Scientist: The surface this nanobody covers is a helix and a neighbouring strand of a transport-associated domain protein from Pirellulaceae. Numbering runs sequentially along each chain, with no antibody scheme.

Target: MKDSIESRLRASLQRLGFSEIEVSSDDDGHVQLSGTVNNSSDRTSVLTIARTTPGVKRIANQVNVLS

Starting binder: QVQLQESGGGLVQAGGSLRLSCAASGSISNYDLMGWYRQAPGKEREFVAGITIDGSTHYADSVKGRFTISRDNAKNTVYLQMNSLKPEDTAVYYCAVQKLVPVRGSGTIFDLYYYWGQGTQVTVSS

Predicted starting complex, target first:
């Protein structure tokens, strides 16, 4: 069974400590990210993890930084 | 049109070092991410290291502490210094550059455009 972009990205985020990030992706590589992180550096890290995942073609980054 | 020229691959013994280079030419410059991916036979292509236009670096866990990425924006070139090489680092290494294009009318949606090199073989013998 092939791993989806969604499952691979979710696994990468969980391994790197971003388990509070929700991932949704279609098979065309359109990814939506939502949820929360503690600071803007973490939001940048989440975006970088997503954009370096093979197959991703579009990202909607709706991750919020907790104030 | 973008052309990527990789160099620096080869055969090295475990514990050794190699330095990969990739120069991007063509009508596009100032890539938002320049980086390296690798693919071993029978495996999927995986991210190795990337460096953003602002200089932030990102590494796969398997190479962190051993590989160092850098870029020279004036030469539109990205480098990967690979130290303490292991047999499991054996793969074809691909240079990739990425441009983010904002989707009109959105502050949070970006299209990703990747451009890929032809690949260079790195073989680490034990």
């Amino acid at each position: 069974m092939k791993d989806s972009i969604e499952s691979r990205l979710r696994a990468s985020l969980q391994r790197l400590g971003f388990s509070e990030i929700e991932v949704s992706s279609d098979d065309d590589g359109h990814v939506q990210l939502s949820g929360t992180v503690n600071n803007s550096s973490d939001r940048t890290s989440v975006l970088t993890i997503a954009r370096t995942t093979p197959g991703v073609k579009r990202i909607a980054n709706q991750v919020n930084v907790l104030s | 049109q973008v052309q990527l020229q990789e160099s620096g691959g080869g055969l090295v013994q475990a514990g050794g070092s190699l330095r990969l280079s990739c120069a991007a030419s063509g009508s596009i410059s100032n890539y938002d991410l320049m980086g390296w991916y690798r693919q071993a036979p029978g495996k999927e292509r995986e991210f190795v290291a990337g460096i953003t236009i602002d200089g932030s670096t990102h590494y796969a866990d398997s190479v962190k502490g051993r590989f160092t990425i850098s870029r020279d924006n004036a030469k539109n070139t990205v480098y990967l210094q690979m130290n303490s090489l292991k047999p499991e680092d054996t793969a074809v290494y691909y240079c990739a550059v990425q441009k983010l294009v904002p989707v009109r009318g959105s502050g949070t949606i970006f299209d990703l455009y990747y451009y890929w090199g032809q690949g260079t073989q790195v073989t680490v013998s034990s």

How do they meet?

Colleague: Every structure and outcome here is computed rather than measured. The binder's CDR3 pairs backbone to backbone with the target's Lys57, Ile59 and Asn61, while its framework, CDR2 and CDR3 meet the target's helix at Thr48, Arg51 and Thr52. Each step is compared with the reference, the best design so far.

Scientist: Does H58N+Q98E+D111Y+Y114D give better affinity than the start?

Colleague: No, far poorer predicted affinity, with no reliable pose. In the reference, binder His58 rests against target Thr48, Gln98 and Tyr114 hydrogen-bond to the backbone of target Arg51, and Asp111 forms a salt bridge with target Arg58. Tyrosine cannot keep that bridge, but all these changes share suspicion.

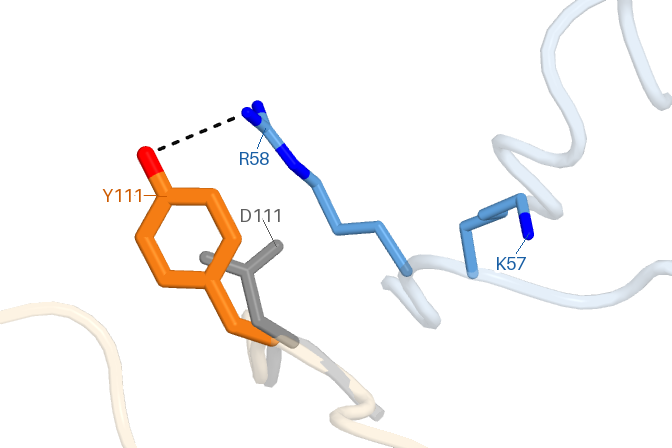
D111Y near target Lys57 and Arg58, with the old side chain gray, the new one orange and target residues blue. Throughout, dashed lines are the polar contacts of just the one model drawn; some don't hold up in repeat predictions, and the text doesn't count them.

Scientist: If I introduce H58Y+F110W+D111A, does binding go down?

Colleague: Yes, predicted binding drops, and the placement is uncertain. Alanine gives up the salt bridge, while larger rings might crowd target Thr48 or disturb binder residue 110's backbone pairing with target Ile59.

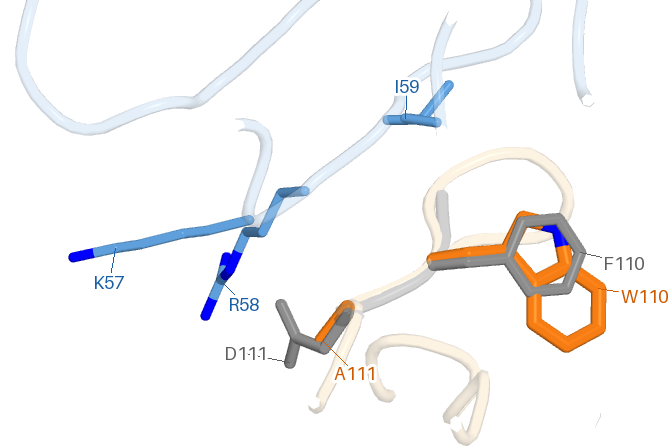
F110W and D111A near target Lys57, Arg58 and Ile59.

Scientist: Is H58D alone better, worse or a tie?

Colleague: Worse, as modelled, with no dependable pose. This CDR2 position lies against target Thr48, and a carboxylate may be costly to shield from water there.

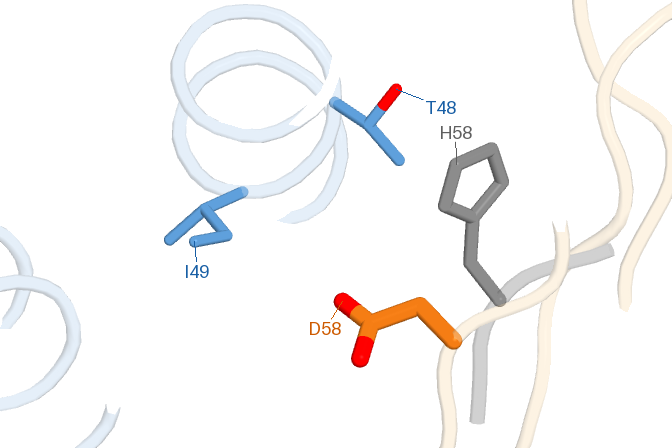
H58D near target Thr48 and Ile49.

Scientist: Does Q98Y leave binding increased, decreased or unchanged?

Colleague: Decreased, in the prediction, and the pose is unresolved. Gln98 in CDR3 both leans against target Arg51 and hydrogen-bonds to its backbone. A rigid ring probably cannot reproduce that fit.

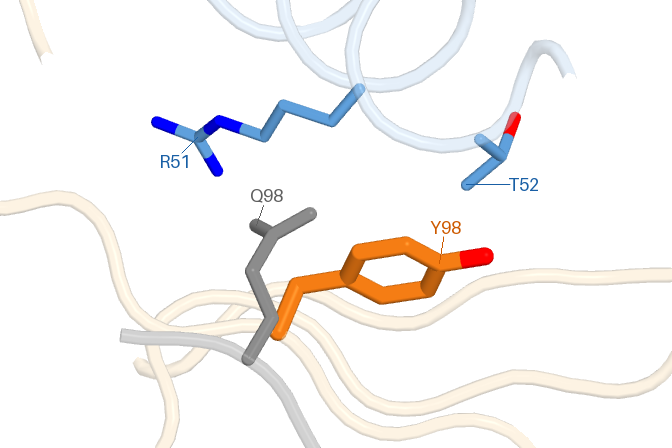
Q98Y near target Arg51 and Thr52.

Scientist: Is D32S likely to hurt the interaction?

Colleague: No, it is predicted to help, and becomes the reference. Either residue at this CDR1 position only grazes target Arg51, but the binder's Tyr31 and Gln98 gain hydrogen bonds from their backbones to that arginine, and Leu33 settles against it. The benefit looks indirect.

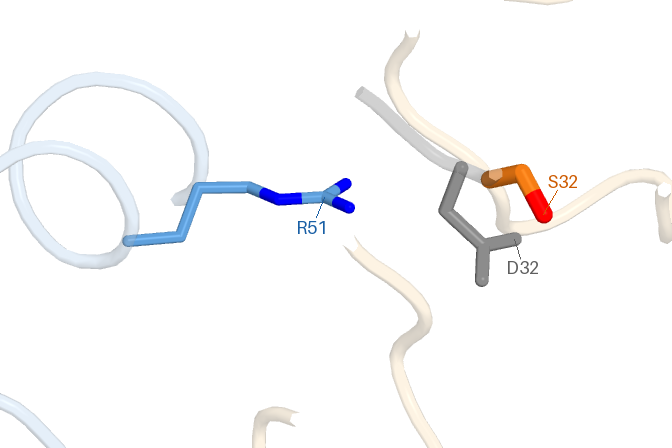
D32S beside target Arg51.

Scientist: What does Q98F do to affinity?

Colleague: Predicted affinity decreases sharply, and no credible pose emerges. Gln98 now holds target Arg51 through both backbone and side chain. Phenylalanine offers no side-chain hydrogen bonding and, like tyrosine, may be too bulky.

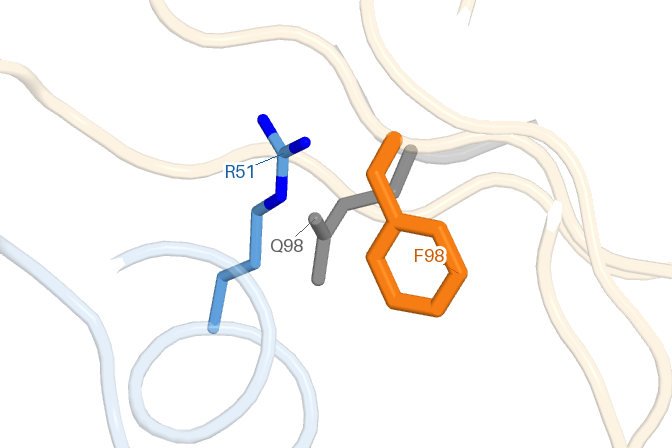
Q98F beside target Arg51.

Scientist: Does L33D+L100N+F110M+L112F improve on the reference?

Colleague: No, expected affinity is far poorer, with no trustworthy placement. All the replaced leucines touch target Arg51, with Leu100 also reaching target Leu47, and Leu112 reaching Val56, Lys57 and Ile59. Polar replacements may spoil that packing, though the changes at 110 and 112 could also upset strand pairing.

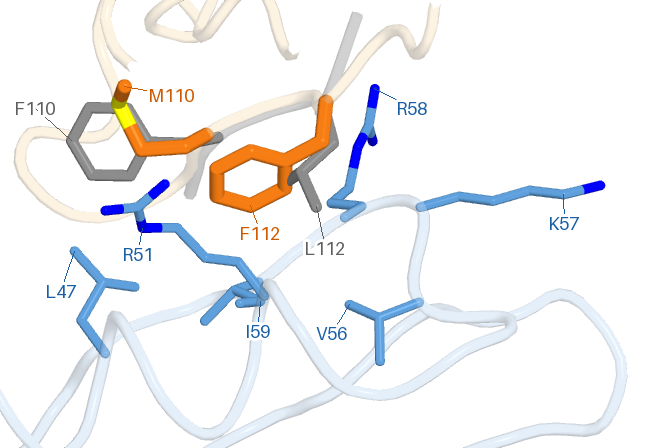
L112F and F110M near target Leu47, Arg51 and Val56 through Ile59.

Scientist: If I make S32A+L100V+V103T+D111T, does binding fall?

Colleague: Yes, predicted binding falls steeply, leaving the pose unclear. Binder Ser32 and Val103 make only glancing contacts, so I suspect the removed salt bridge to target Arg58, or valine's shorter reach toward target Leu47 and Arg51.

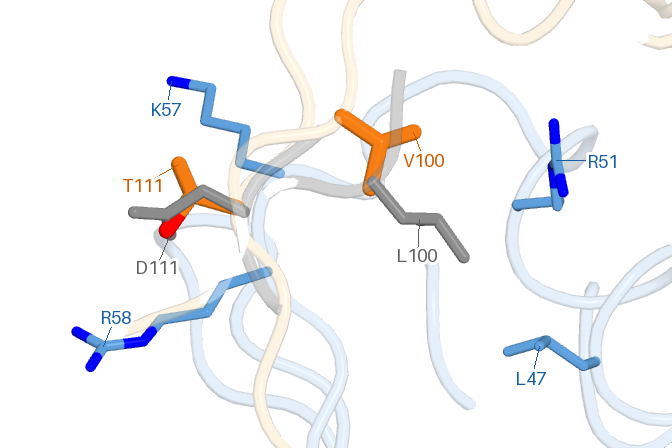
L100V and D111T near target Leu47, Arg51, Lys57 and Arg58.

Scientist: How would you tag T52L+H58T+T108S+F110Y: better, worse or tie?

Colleague: Better, by prediction, so all are carried forward. Binder Leu52 in CDR2 brushes target Thr44, Thr48 and Arg51, where threonine had no steady contact. Binder Thr58 keeps the contact with target Thr48, and Ser108 and Tyr110 keep the backbone pairing with target Asn61 and Ile59. Extra helix coverage may help, but no mutation can be singled out.

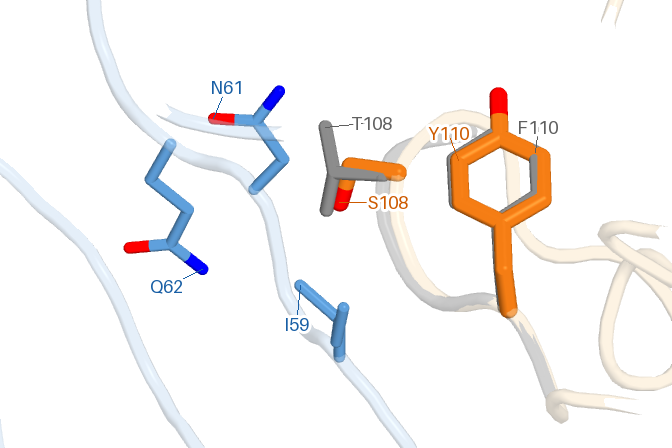
T108S and F110Y near target Ile59, Asn61 and Gln62.

Scientist: How would you classify binding with L33T+L52Y+Y110K?

Colleague: Greatly decreased, as computed, without a settled pose. Threonine shortens the side chain touching target Arg51, tyrosine may crowd the helix, and lysine brings positive charge toward an already basic surface. Any could contribute.

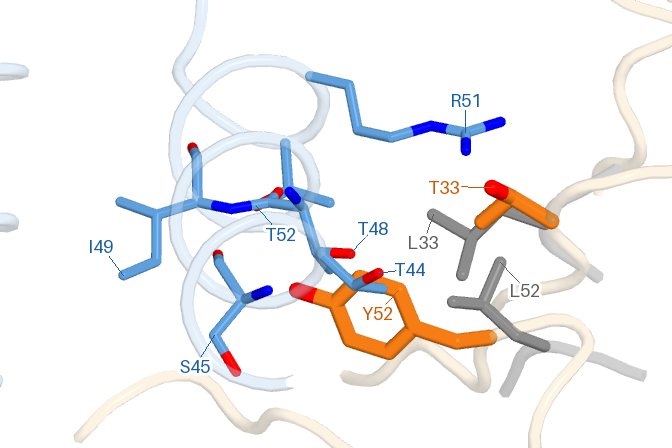
L52Y and L33T, laid onto the earlier design's pose, near target Thr44, Thr48, Arg51 and Thr52.

Scientist: Would Y31F+Q98E+L100P+I109F harm the interaction?

Colleague: Yes, it likely harms it badly, and the placement is unreliable. Binder residues 31, 98 and 100 all engage target Arg51. Glutamate loses glutamine's side-chain hydrogen-bond donor, proline constrains CDR3, and phenylalanine may not fit where Ile109 covers target Arg58 and Ala60.

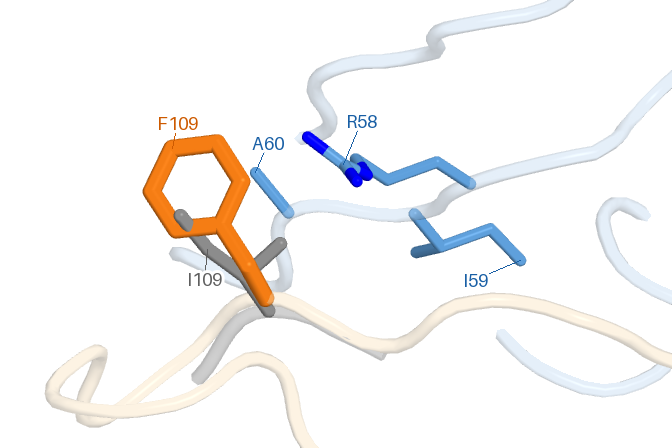
I109F near target Arg58, Ile59 and Ala60.

Scientist: What is the effect of L100Y+I109V+Y114L on affinity?

Colleague: Modelled affinity decreases. Binder Tyr100 and Val109 keep their predecessors' partners, but Leu114 loses what had become a faint touch on target Arg51, and binder Val103 loses contact with target Arg58. Thinner packing may explain it.

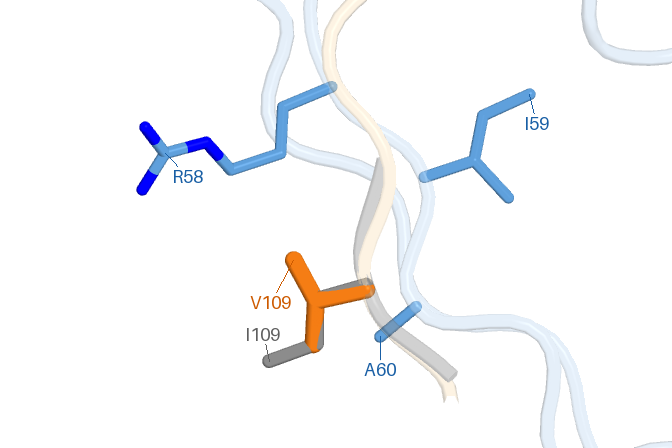
I109V near target Arg58, Ile59 and Ala60.

Scientist: Does S32D give better affinity than the reference has?

Colleague: Yes, better predicted affinity, and it becomes the reference. This reverses the earlier mutation, yet the contact with target Arg51 remains marginal, so contacts don't explain it. The changed CDR2 and CDR3 may matter, or the predictions may simply vary.

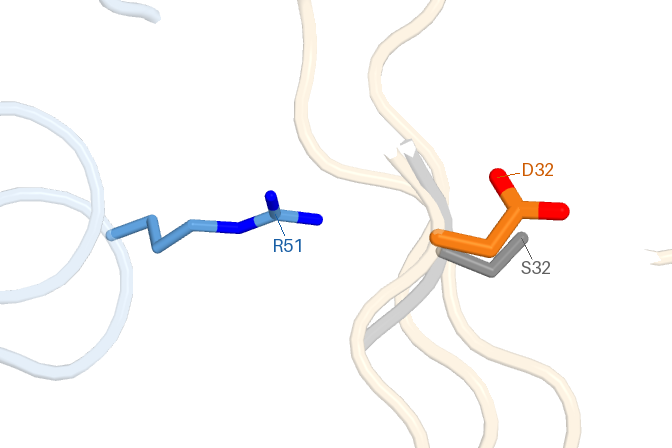
S32D beside target Arg51.

Scientist: With Y31Q+L33S+L52F+Y114L, does binding go down?

Colleague: Yes, predicted binding drops a long way. Binder Phe52 presses against target Thr48 and Arg51, Leu112 gains target Ile59, and Gln31 keeps its backbone bond. But Ser33 hardly reaches Arg51, Leu114 loses it, and binder Thr58 leaves Thr48. Those losses apparently outweigh the gains.

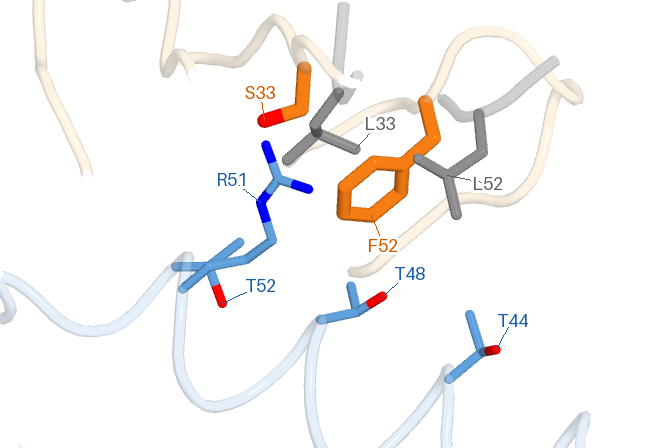
L52F and L33S near target Thr44, Thr48, Arg51 and Thr52.

Scientist: Better, worse or tie for Y110L?

Colleague: Far worse, as predicted. Leucine keeps the backbone pairing with target Ile59 and adds contact with Leu47. However, the binder's Tyr31 and Gln98 lose their backbone bonds to target Arg51, and Leu33 loses its packing. Binder Asp32 bonds to Arg51 instead, and framework Tyr37 engages target Thr52 and Pro54. I infer that the aromatic ring helps position the binder.

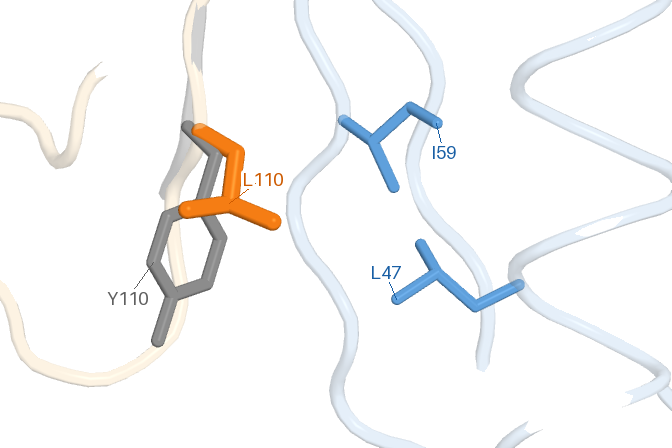
Y110L near target Leu47 and Ile59.

Scientist: Is binding increased, decreased or unchanged with Y114R?

Colleague: Strongly decreased, in the model. Arginine turns a light touch into a hydrogen bond with target Arg51's backbone, and binder Tyr37 again meets target Thr52 and Pro54. Yet Tyr31 and Gln98 again lose their backbone bonds to Arg51, suggesting a shift into a poorer arrangement.

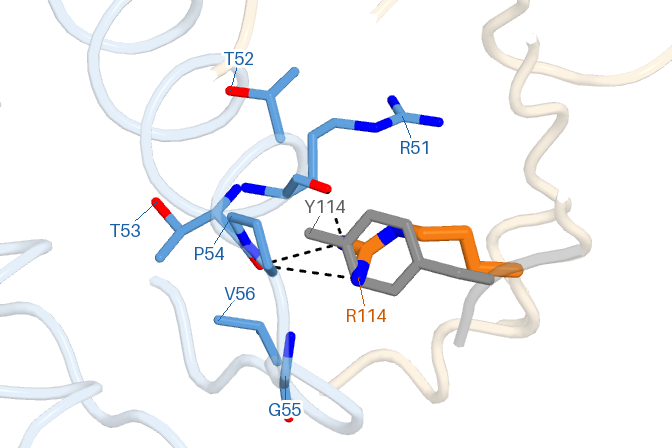
Y114R near target Arg51 through Val56, with the old binder laid onto the new pose.

Scientist: Is Y31G+K99R+L100F likely to hurt?

Colleague: No, the prediction is that it helps, and all are kept. Binder Gly31 retains the bond to target Arg51, which needs only backbone, and Arg99 skims that residue as lysine did. Phe100 keeps Arg51 and trades target Leu47 for Ile59. A ring spanning helix and strand may help, but its effect isn't isolated.

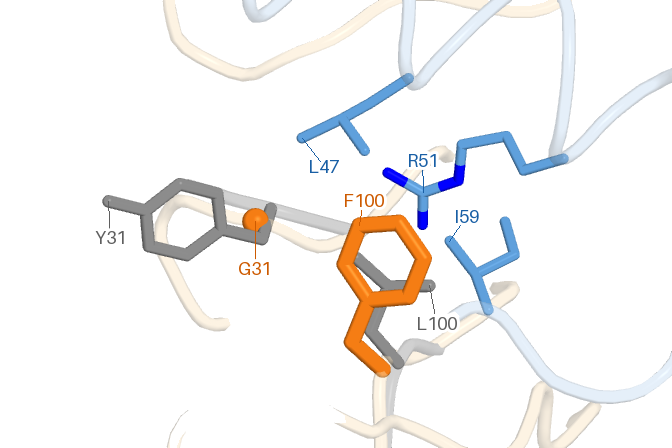
L100F and Y31G near target Leu47, Arg51 and Ile59.

Scientist: Which design is best overall?

Colleague: That one, predicted to be far better than the start, with a confidently modelled interface. It carries Y31G+T52L+H58T+K99R+L100F+T108S+F110Y.

Final binder: QVQLQESGGGLVQAGGSLRLSCAASGSISNGDLMGWYRQAPGKEREFVAGILIDGSTTYADSVKGRFTISRDNAKNTVYLQMNSLKPEDTAVYYCAVQRFVPVRGSGSIYDLYYYWGQGTQVTVSS

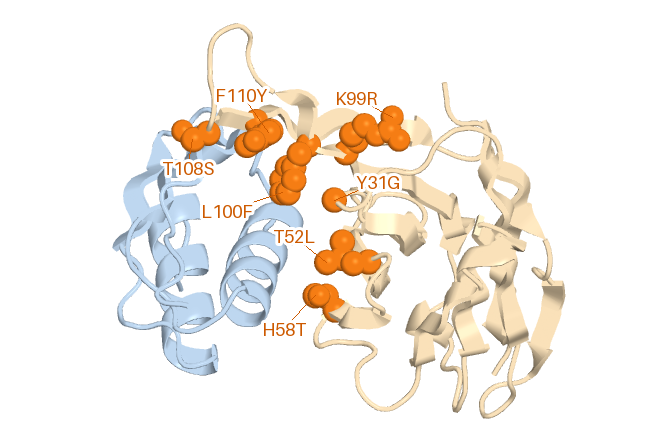
The final complex, with the target pale blue, the binder pale orange and side chains differing from the start as orange spheres.

Scientist: So what does this target want from a binder?

Colleague: The predictions favor surrounding target Arg51 with binder residue 31's backbone, a glutamine at 98, and hydrophobic side chains such as Leu33, Phe100 and Leu112. Elsewhere on the helix, they favor binder Phe47 against target Thr52 and a neutral residue such as Thr58 against target Thr48.

Along the strand, they favor backbone pairing from binder positions 108, 110 and 112, with an aromatic at 110, and Ile109 and Asp111 attending to target Arg58. Support for that salt bridge and the individual leucines is less certain, since they change only alongside other mutations.

The predictions argue against aspartate at binder position 58, rings at 98, leucine at 110 and arginine at 114, and against new contacts that cost the backbone hydrogen bonds to target Arg51.